# Editing an antibody against a Rhodothermus PAS domain protein

A tryptophan, set in a helix among charged and polar neighbours, is the landmark of this site on a PAS domain S-box-containing protein from Rhodothermus. The binder is an antibody Fv. Every structure and binding effect described here is computed, and however reasonable it looks, none has been measured.

Target sequence: MRPLSALCSEPVSLVVDREGVIRSVSPGHMGWLRAGRHRLLGHPWWELIHPNDRQQVVQRVRSMQRGQEKPEGWRVRVRSGSGTWRWIQMTAKRQPGGFIRLSLNQMNVAG

Starting antibody: VH: EVQLVQSGAEVKKPGSSVKVSCKASGYSLQFSIMHWVRQAPGQGLEWIGYIIAVLDYTKYAQKFQGRVTLTSDKSTSTAYMELSSLRSEDTAVYYCARAGGYPSGLAVWGQGTTVTVSS VL: DIQMTQSPSSLSASVGDRVTITCRASEHISSFLSWYQQKPGKVPKLLIYNAKYLVEGVPSRFSGSGSGTDFTLTISSLQPEDVATYYCQHSYSTPATFGQGTRLEIK

Computed backbone of the complex, before any changes:
């Protein structure tokens, strides 16, 4: 039996502007993403997303930014700092000024 | 390999328009932020604007607002800059450039397109 | 609009010299500042991103520092191939303006 704390990871949170550029990254643990804050800031957020997942996830975030859909989690592949693709659960939440907060939660296969 | 290849040099009369193309290879134009920058002879770099195709979004420097139009065609992987009402002061090399694998910076540049505006 | 002012406009230095070029933003831009090198007849080349991080392949004699409004580019030991014009550019907001450039020559 694995402890529940081992099944939970603090999500990585990104704040992105109207142009999709990452303006802040959560100060929390980023071990599973393996990317330093400096390599994320200034990038369009969709560059983290697997090319085959980009169109769908970008359109979903745009719909939420316009208020057209309620937020739901998406399973998407995200490139880690080591270059490997990892499935994550992404959610999006509107922020003041046209900004969006994206939460990237590591997916675990709990036994 | 990522490359940006621009259309050839142009000589234009004042009052006319020019449309410069920028063909992208080795990556998706749809998910890129494509910037346009110019440089007059002997002068510095001047930001014109950008287009974000996936968002159907453009932004222009105030100086060019109303005279510049940025578009893209994802079927041909080509971005375009059209500048109208040309004046001699618009004589410059025009570059397309993209933010690449390095945040906050224009990592990949086209070779430049010389536009000469003369009467 | 945020104005980027570089200093000096031009300078002449000897091979081996330490060279410092500064860039001042008219407003706070955090660390969203890039440095470019443009050799005569060539397209600009990105050297530094996010104020202080070297692009892969850029010689380690180049370094960047600063945040907020005041930024510097330093070449620790000038080489003949460093003859170029250097530009800073912010990406904090639009328009993403460039500094006016600093022309560097060898004495």
């Amino acid at each position: 039996m694995r402890p529940l704390s081992a099944l939970c990871s603090e999500p990585v949170s990104l704040v992105v502007d109207r142009e999709g550029v990452i303006r802040s990254v959560s100060p929390g643990h980023m071990g599973w993403l393996r990317a330093g804050r400096h390599r994320l800031l200034g990038h369009p957020w969709w560059e983290l997303i697997h090319p085959n997942d980009r169109q769908q996830v970008v359109q979903r975030v745009r719909s939420m930014q316009r208020g057209q859909e309620k937020p739901e989690g998406w399973r998407v592949r995200v490139r880690s700092g080591s270059g490997t693709w990892r499935w994550i659960q992404m959610t999006a939440k509107r922020q003041p000024g046209g900004f969006i907060r994206l939460s990237l939660n590591q997916m675990n296969v709990a036994g | 390999e990522v490359q940006l290849v621009q259309s050839g040099a142009e000589v234009k009369k004042p009052g006319s328009s020019v449309k410069v193309s920028c063909k992208a290879s080795g990556y998706s134009l749809q998910f890129s932020i494509m910037h346009w920058v110019r440089q007059a002879p002997g002068q510095g770099l001047e930001w014109i604007g950008y287009i974000i195709a996936v968002l159907d979004y453009t932004k222009y420097a105030q100086k060019f607002q109303g005279r510049v139009t940025l578009t893209s065609d994802k079927s041909t992987s080509t971005a375009y800059m059209e500048l109208s009402s040309l004046r001699s002061e618009d004589t410059a090399v025009y570059y397309c450039a993209r933010a690449g694998g390095y945040p906050s910076g224009l990592a990949v540049w086209g070779q430049g397109t010389t536009v000469t505006v003369s009467s | 609009d945020i104005q980027m002012t570089q200093s000096p406009s031009s300078l002449s230095a000897s091979v081996g010299d330490r060279v410092t070029i500064t860039c001042r933003a008219s407003e706070h831009i955090s660390s969203f500042l890039s440095w470019y090198q443009q050799k005569p007849g060539k397209v600009p080349k990105l050297l530094i991103y996010n104020a202080k991080y070297l692009v892969e392949g850029v010689p380690s004699r180049f370094s960047g520092s600063g945040s907020g409004t005041d930024f510097t580019l330093t070449i620790s030991s000038l080489q003949p191939e460093d003859v170029a014009t250097y530009y800073c550019q912010h990406s904090y907001s639009t328009p993403a303006t460039f500094g006016q450039g600093t022309r560097l020559e060898i004495k």

Antibody residues carry H: for the heavy chain or L: for the light chain, and target residues have no prefix. Numbering is sequential along each chain rather than by an antibody scheme.

At the start, CDR-H1 and CDR-H2 gather around Trp46, CDR-H3 lies along the loop containing His43, and the light chain meets Arg23, His38 and Leu41. Each design makes one edit to the parent sequence, meaning the best so far, and is compared with it.

## What does proline in place of H:Asp56 do?

Computed binding goes down. The CDR-H2 aspartate only grazes Arg62, and the proline design cannot be placed reliably on the target. Proline restricts the backbone, so it may distort a loop whose neighbouring residues touch Glu19 and Trp46.

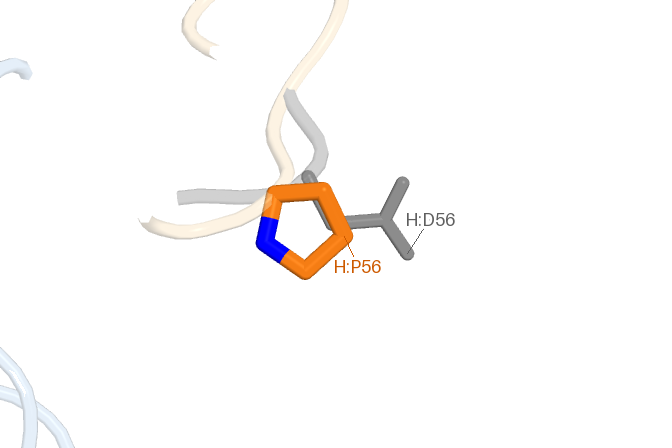
Proline (orange) in place of H:Asp56 (gray), with no target residue, blue in other close-ups, near enough to draw. Throughout, dashed lines are the polar contacts of just the one model drawn; the text goes by what most predictions agree on, which may be fewer bonds.

## How does glutamate in place of L:Ser31 fare?

Predicted binding is stronger, and this design becomes the parent sequence. The CDR-L1 serine has no lasting target contact, whereas the longer, negatively charged glutamate forms a salt bridge with Arg37. That pairing seems to outweigh the loss of a hydrogen bond from L:Asn50 to the His38 backbone.

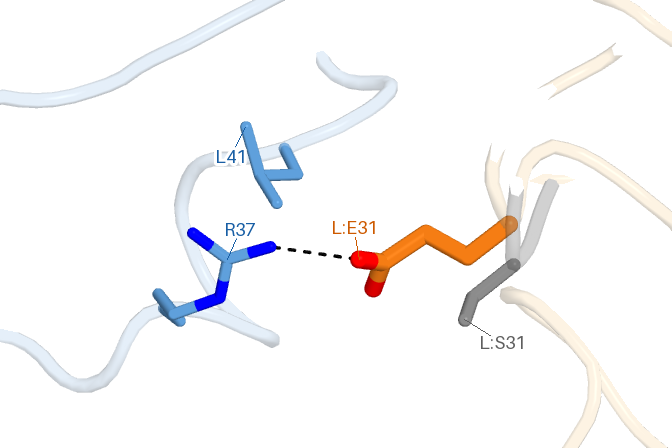
Glutamate in place of L:Ser31, with Arg37 and Leu41.

## What happens with asparagine in place of L:Ser91?

Computed binding is about level, so serine stays. Both residues hydrogen-bond to Arg23 through the CDR-L3 backbone, which may explain why the swap matters little. Elsewhere, H:Gly101 loses a backbone hydrogen bond to Glu47 and H:Ser104 stops resting on His43, without evident cost.

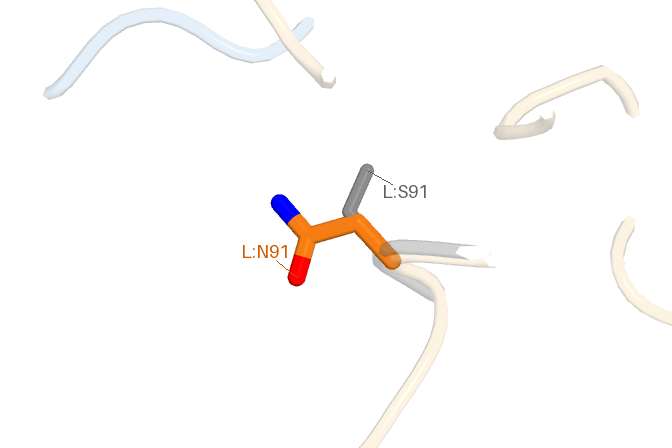
Asparagine in place of L:Ser91.

## What comes of glutamine in place of H:Pro103?

The predicted effect is roughly neutral, and proline is retained. In the parent sequence this CDR-H3 residue only brushes His43, as does glutamine. The backbone hydrogen bonds from H:Gly101 to His43 and Glu47 disappear, along with the contact between H:Ser104 and His43, suggesting that this loop has some latitude.

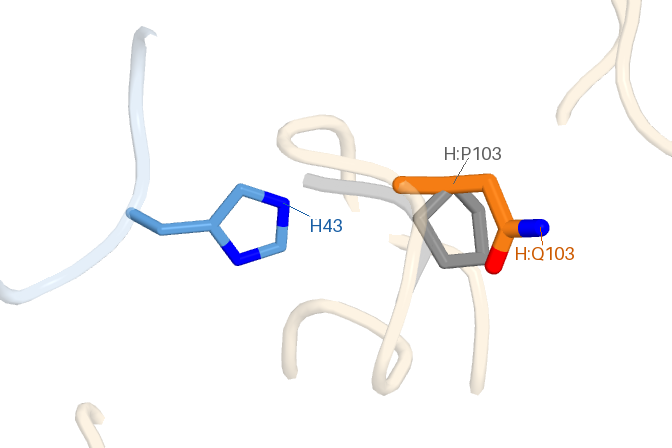
Glutamine in place of H:Pro103, beside His43.

## How does leucine in place of H:Val54 compare?

It underperforms in silico. Valine in CDR-H2 sits against Trp46 and Val58. Leucine keeps both contacts and also reaches Gln55, but H:Phe31 loses its own contact with that glutamine. The extra carbon may crowd a neighbour that already fits well.

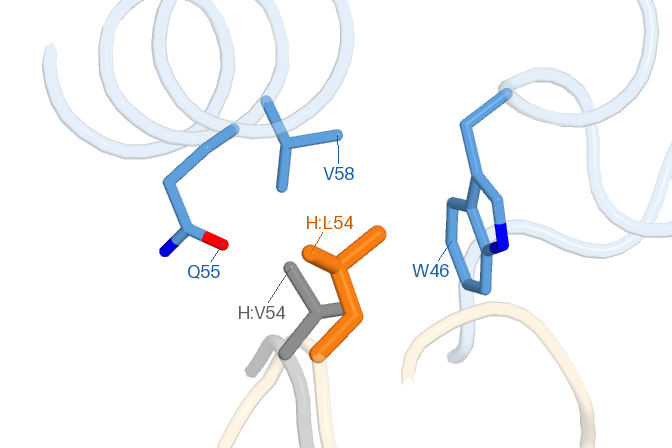
Leucine in place of H:Val54, with Trp46, Gln55 and Val58.

## What is the effect of tyrosine in place of H:Phe31?

Predicted binding is far weaker. The CDR-H1 phenylalanine lies against Trp46, Arg54 and Gln55, and its backbone hydrogen-bonds to Trp46. Tyrosine preserves most of this but trades packing against Gln55 for a hydrogen bond to it. A hydroxyl needs room and is costly to remove from water, and the new bond probably fails to repay that.

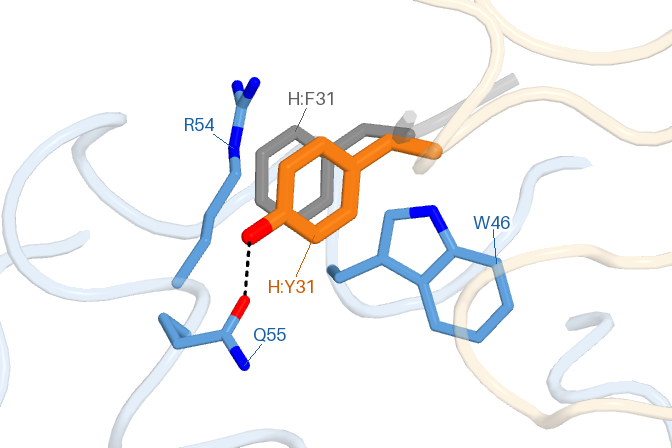
Tyrosine in place of H:Phe31, with Trp46, Arg54 and Gln55.

## What about threonine in place of H:Phe31?

Computed binding goes down sharply. No trustworthy bound arrangement emerges, so the new contacts are unknown. A short, branched, polar side chain presumably cannot cover the surface that the phenyl ring spans across Trp46, Arg54 and Gln55.

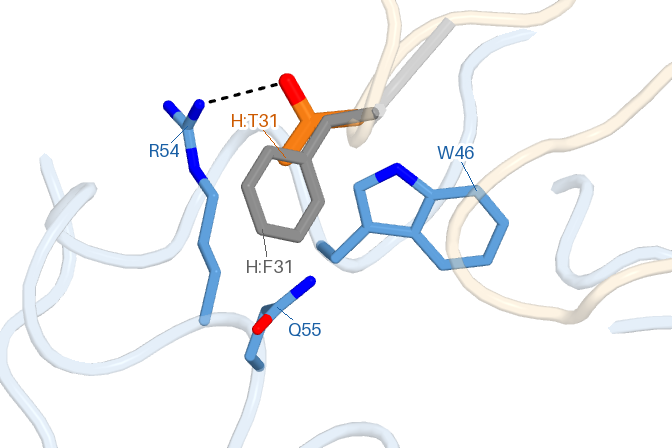
Threonine in place of H:Phe31, with Trp46, Arg54 and Gln55.

## What does arginine in place of H:Gly100 do?

The predicted effect is negative. This CDR-H3 glycine lightly touches Pro44 and Glu47. Arginine might in principle pair with Glu47, yet it finds no stable partner, and H:Gly101 loses its backbone hydrogen bond to that residue. The loop may need glycine's small size or flexibility here.

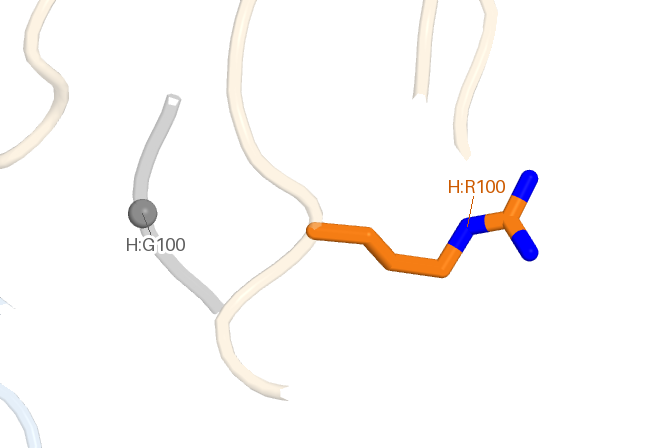
Arginine in place of H:Gly100, with the earlier binder laid onto the new pose.

## How does leucine in place of L:Asn50 fare?

This design outperforms in silico, and the edit joins L:Glu31 in the parent sequence. The CDR-L2 asparagine hydrogen-bonds to the Leu41 backbone, while leucine nestles against both His38 and Leu41. Covering a ring and an aliphatic side chain appears to be worth more here than the polar bond.

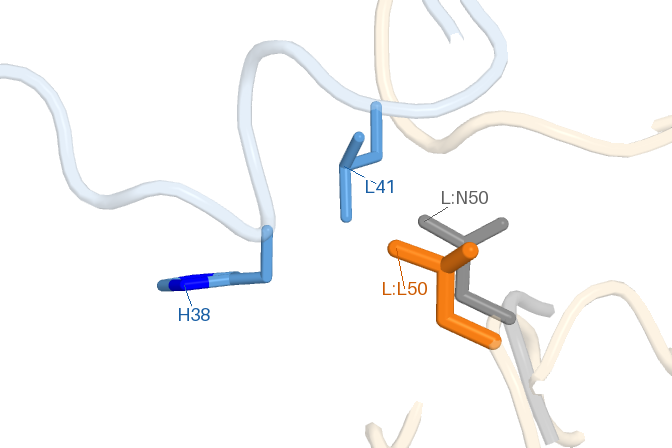
Leucine in place of L:Asn50, with His38 and Leu41.

## What happens with asparagine in place of L:Tyr53?

Predicted binding is weaker. Both residues lean on His38 from CDR-L2, so the contacts alone do not explain the difference. Tyrosine's broad ring may cover the histidine better than a small amide can.

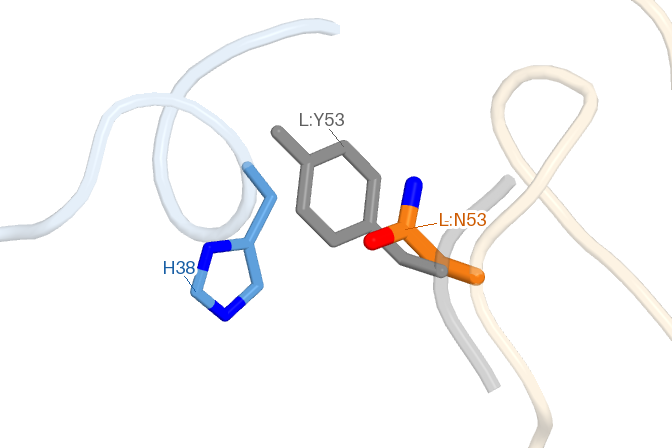
Asparagine in place of L:Tyr53, beside His38.

## What comes of glycine in place of H:Tyr102?

Computed binding goes up, and the parent sequence takes on this edit too. Tyrosine presses against Arg39 and His43, whereas glycine makes a backbone hydrogen bond to His43. Meanwhile H:Gly101 gives up its backbone bonds to His43 and Glu47, and H:Tyr50 its hydrogen bond to Glu19. Given those losses, the contacts hardly account for the gain. Perhaps glycine lets CDR-H3 settle with less strain.

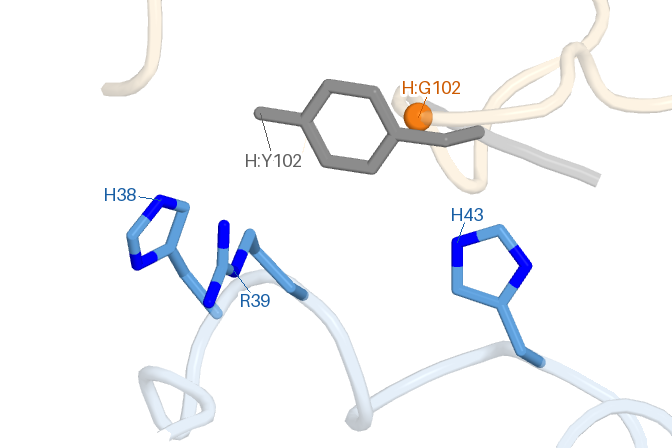
Glycine in place of H:Tyr102, with His38, Arg39 and His43.

## How does glutamate in place of L:Tyr92 compare?

The two designs perform about equally in silico, and tyrosine stays. It just skims Arg23 from CDR-L3, while glutamate hydrogen-bonds to that arginine through its backbone. No salt bridge appears, which may be why the added charge brings no clear benefit.

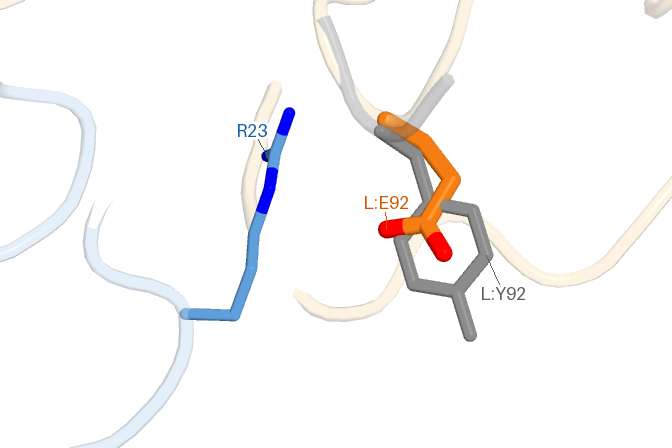
Glutamate in place of L:Tyr92, beside Arg23.

## What is the effect of lysine in place of H:Leu55?

The design underperforms in silico. Leucine in CDR-H2 fits against Glu19, Trp46 and Arg62, with a backbone hydrogen bond to Arg62. Lysine keeps only Trp46 among these and hydrogen-bonds to the Arg18 backbone, while H:Tyr50 regains its bond to Glu19. The lost contacts, and possibly a positive charge near Arg62, seem to outweigh these additions.

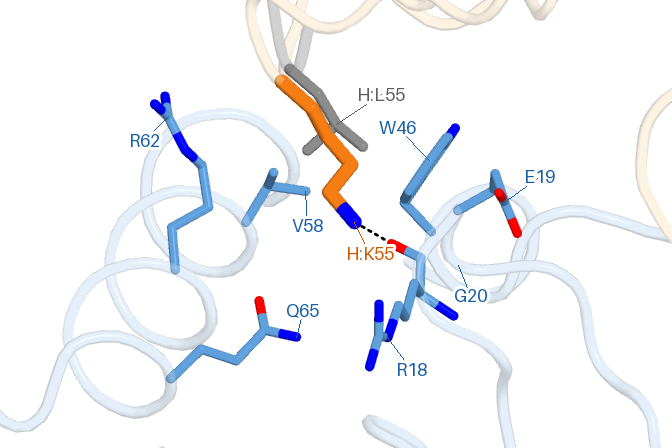
Lysine in place of H:Leu55, with nearby residues including Arg18, Glu19, Trp46 and Arg62.

## What does glutamate in place of L:Lys52 do?

Predicted binding is essentially unchanged, and the edit is left behind. Neither side chain holds a contact with the target from this CDR-L2 position, so reversing the charge probably has little to act on.

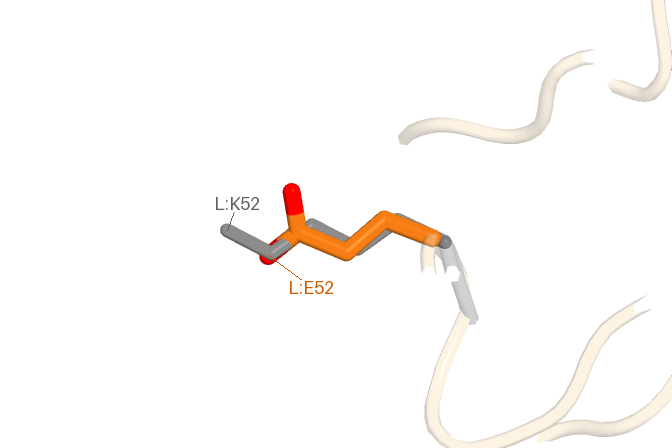
Glutamate in place of L:Lys52.

## How does leucine in place of H:Phe31 fare?

The predicted effect is negative. Leucine retains the backbone hydrogen bond to Trp46 and the contact with Arg54, but no longer packs against Trp46 or Gln55. Taken with tyrosine and threonine, this suggests that the spot suits a side chain that is broad and flat as well as nonpolar.

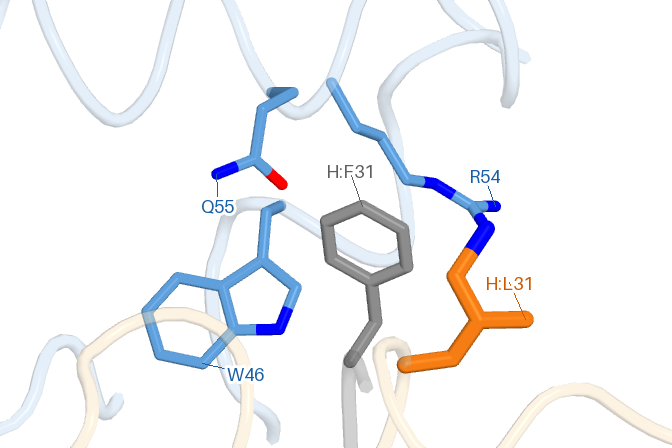
Leucine in place of H:Phe31, with Trp46, Arg54 and Gln55.

## What happens with aspartate in place of H:Tyr50?

Computed binding holds roughly steady, and the parent sequence keeps tyrosine. Its ring rests against Glu19 from CDR-H2, whereas aspartate puts a negative charge near that glutamate. Like charges ordinarily repel, so the contacts leave this tolerance unexplained.

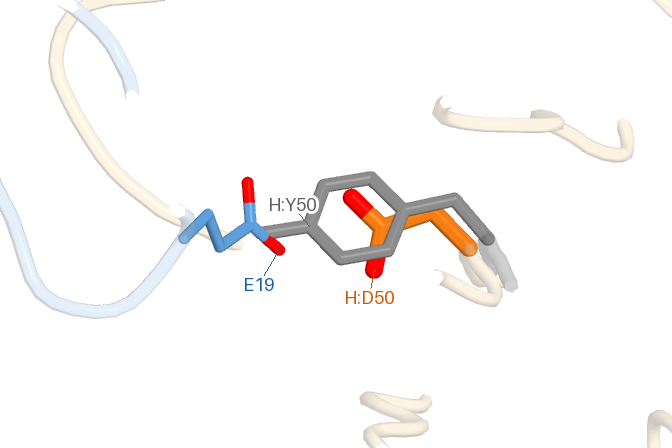
Aspartate in place of H:Tyr50, beside Glu19.

## The resulting design and what the target wants

The best design combines glutamate in place of L:Ser31, leucine in place of L:Asn50 and glycine in place of H:Tyr102. Its predicted binding is far stronger than the starting antibody's, and its interface is modelled with confidence.

Final antibody: VH: EVQLVQSGAEVKKPGSSVKVSCKASGYSLQFSIMHWVRQAPGQGLEWIGYIIAVLDYTKYAQKFQGRVTLTSDKSTSTAYMELSSLRSEDTAVYYCARAGGGPSGLAVWGQGTTVTVSS VL: DIQMTQSPSSLSASVGDRVTITCRASEHISEFLSWYQQKPGKVPKLLIYLAKYLVEGVPSRFSGSGSGTDFTLTISSLQPEDVATYYCQHSYSTPATFGQGTRLEIK

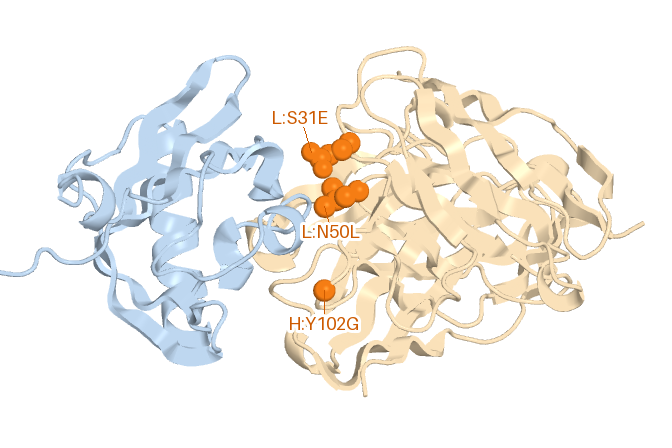
The whole final complex, with the target pale blue, the binder pale orange and the changed side chains as orange spheres.

The predictions favor a closely fitted nonpolar cluster around Trp46: phenylalanine at H:31, compact valine at H:54 and leucine at H:55, alongside the untested H:Ile52. On the light chain, they favor an acidic side chain at L:31 to meet Arg37, a nonpolar one at L:50 against His38 and Leu41, and an aromatic ring at L:53. In CDR-H3 they favor glycine at H:100 and at H:102, where the backbone bonds to His43.

The edits tried at H:50, H:103, L:52, L:91 and L:92 make little computed difference. The predictions argue against proline at H:56, lysine at H:55, arginine at H:100, extra bulk at H:54, and either shrinking H:Phe31 or adding a hydroxyl to it. Around Trp46, they favor preserving the packing over trading it for new hydrogen bonds.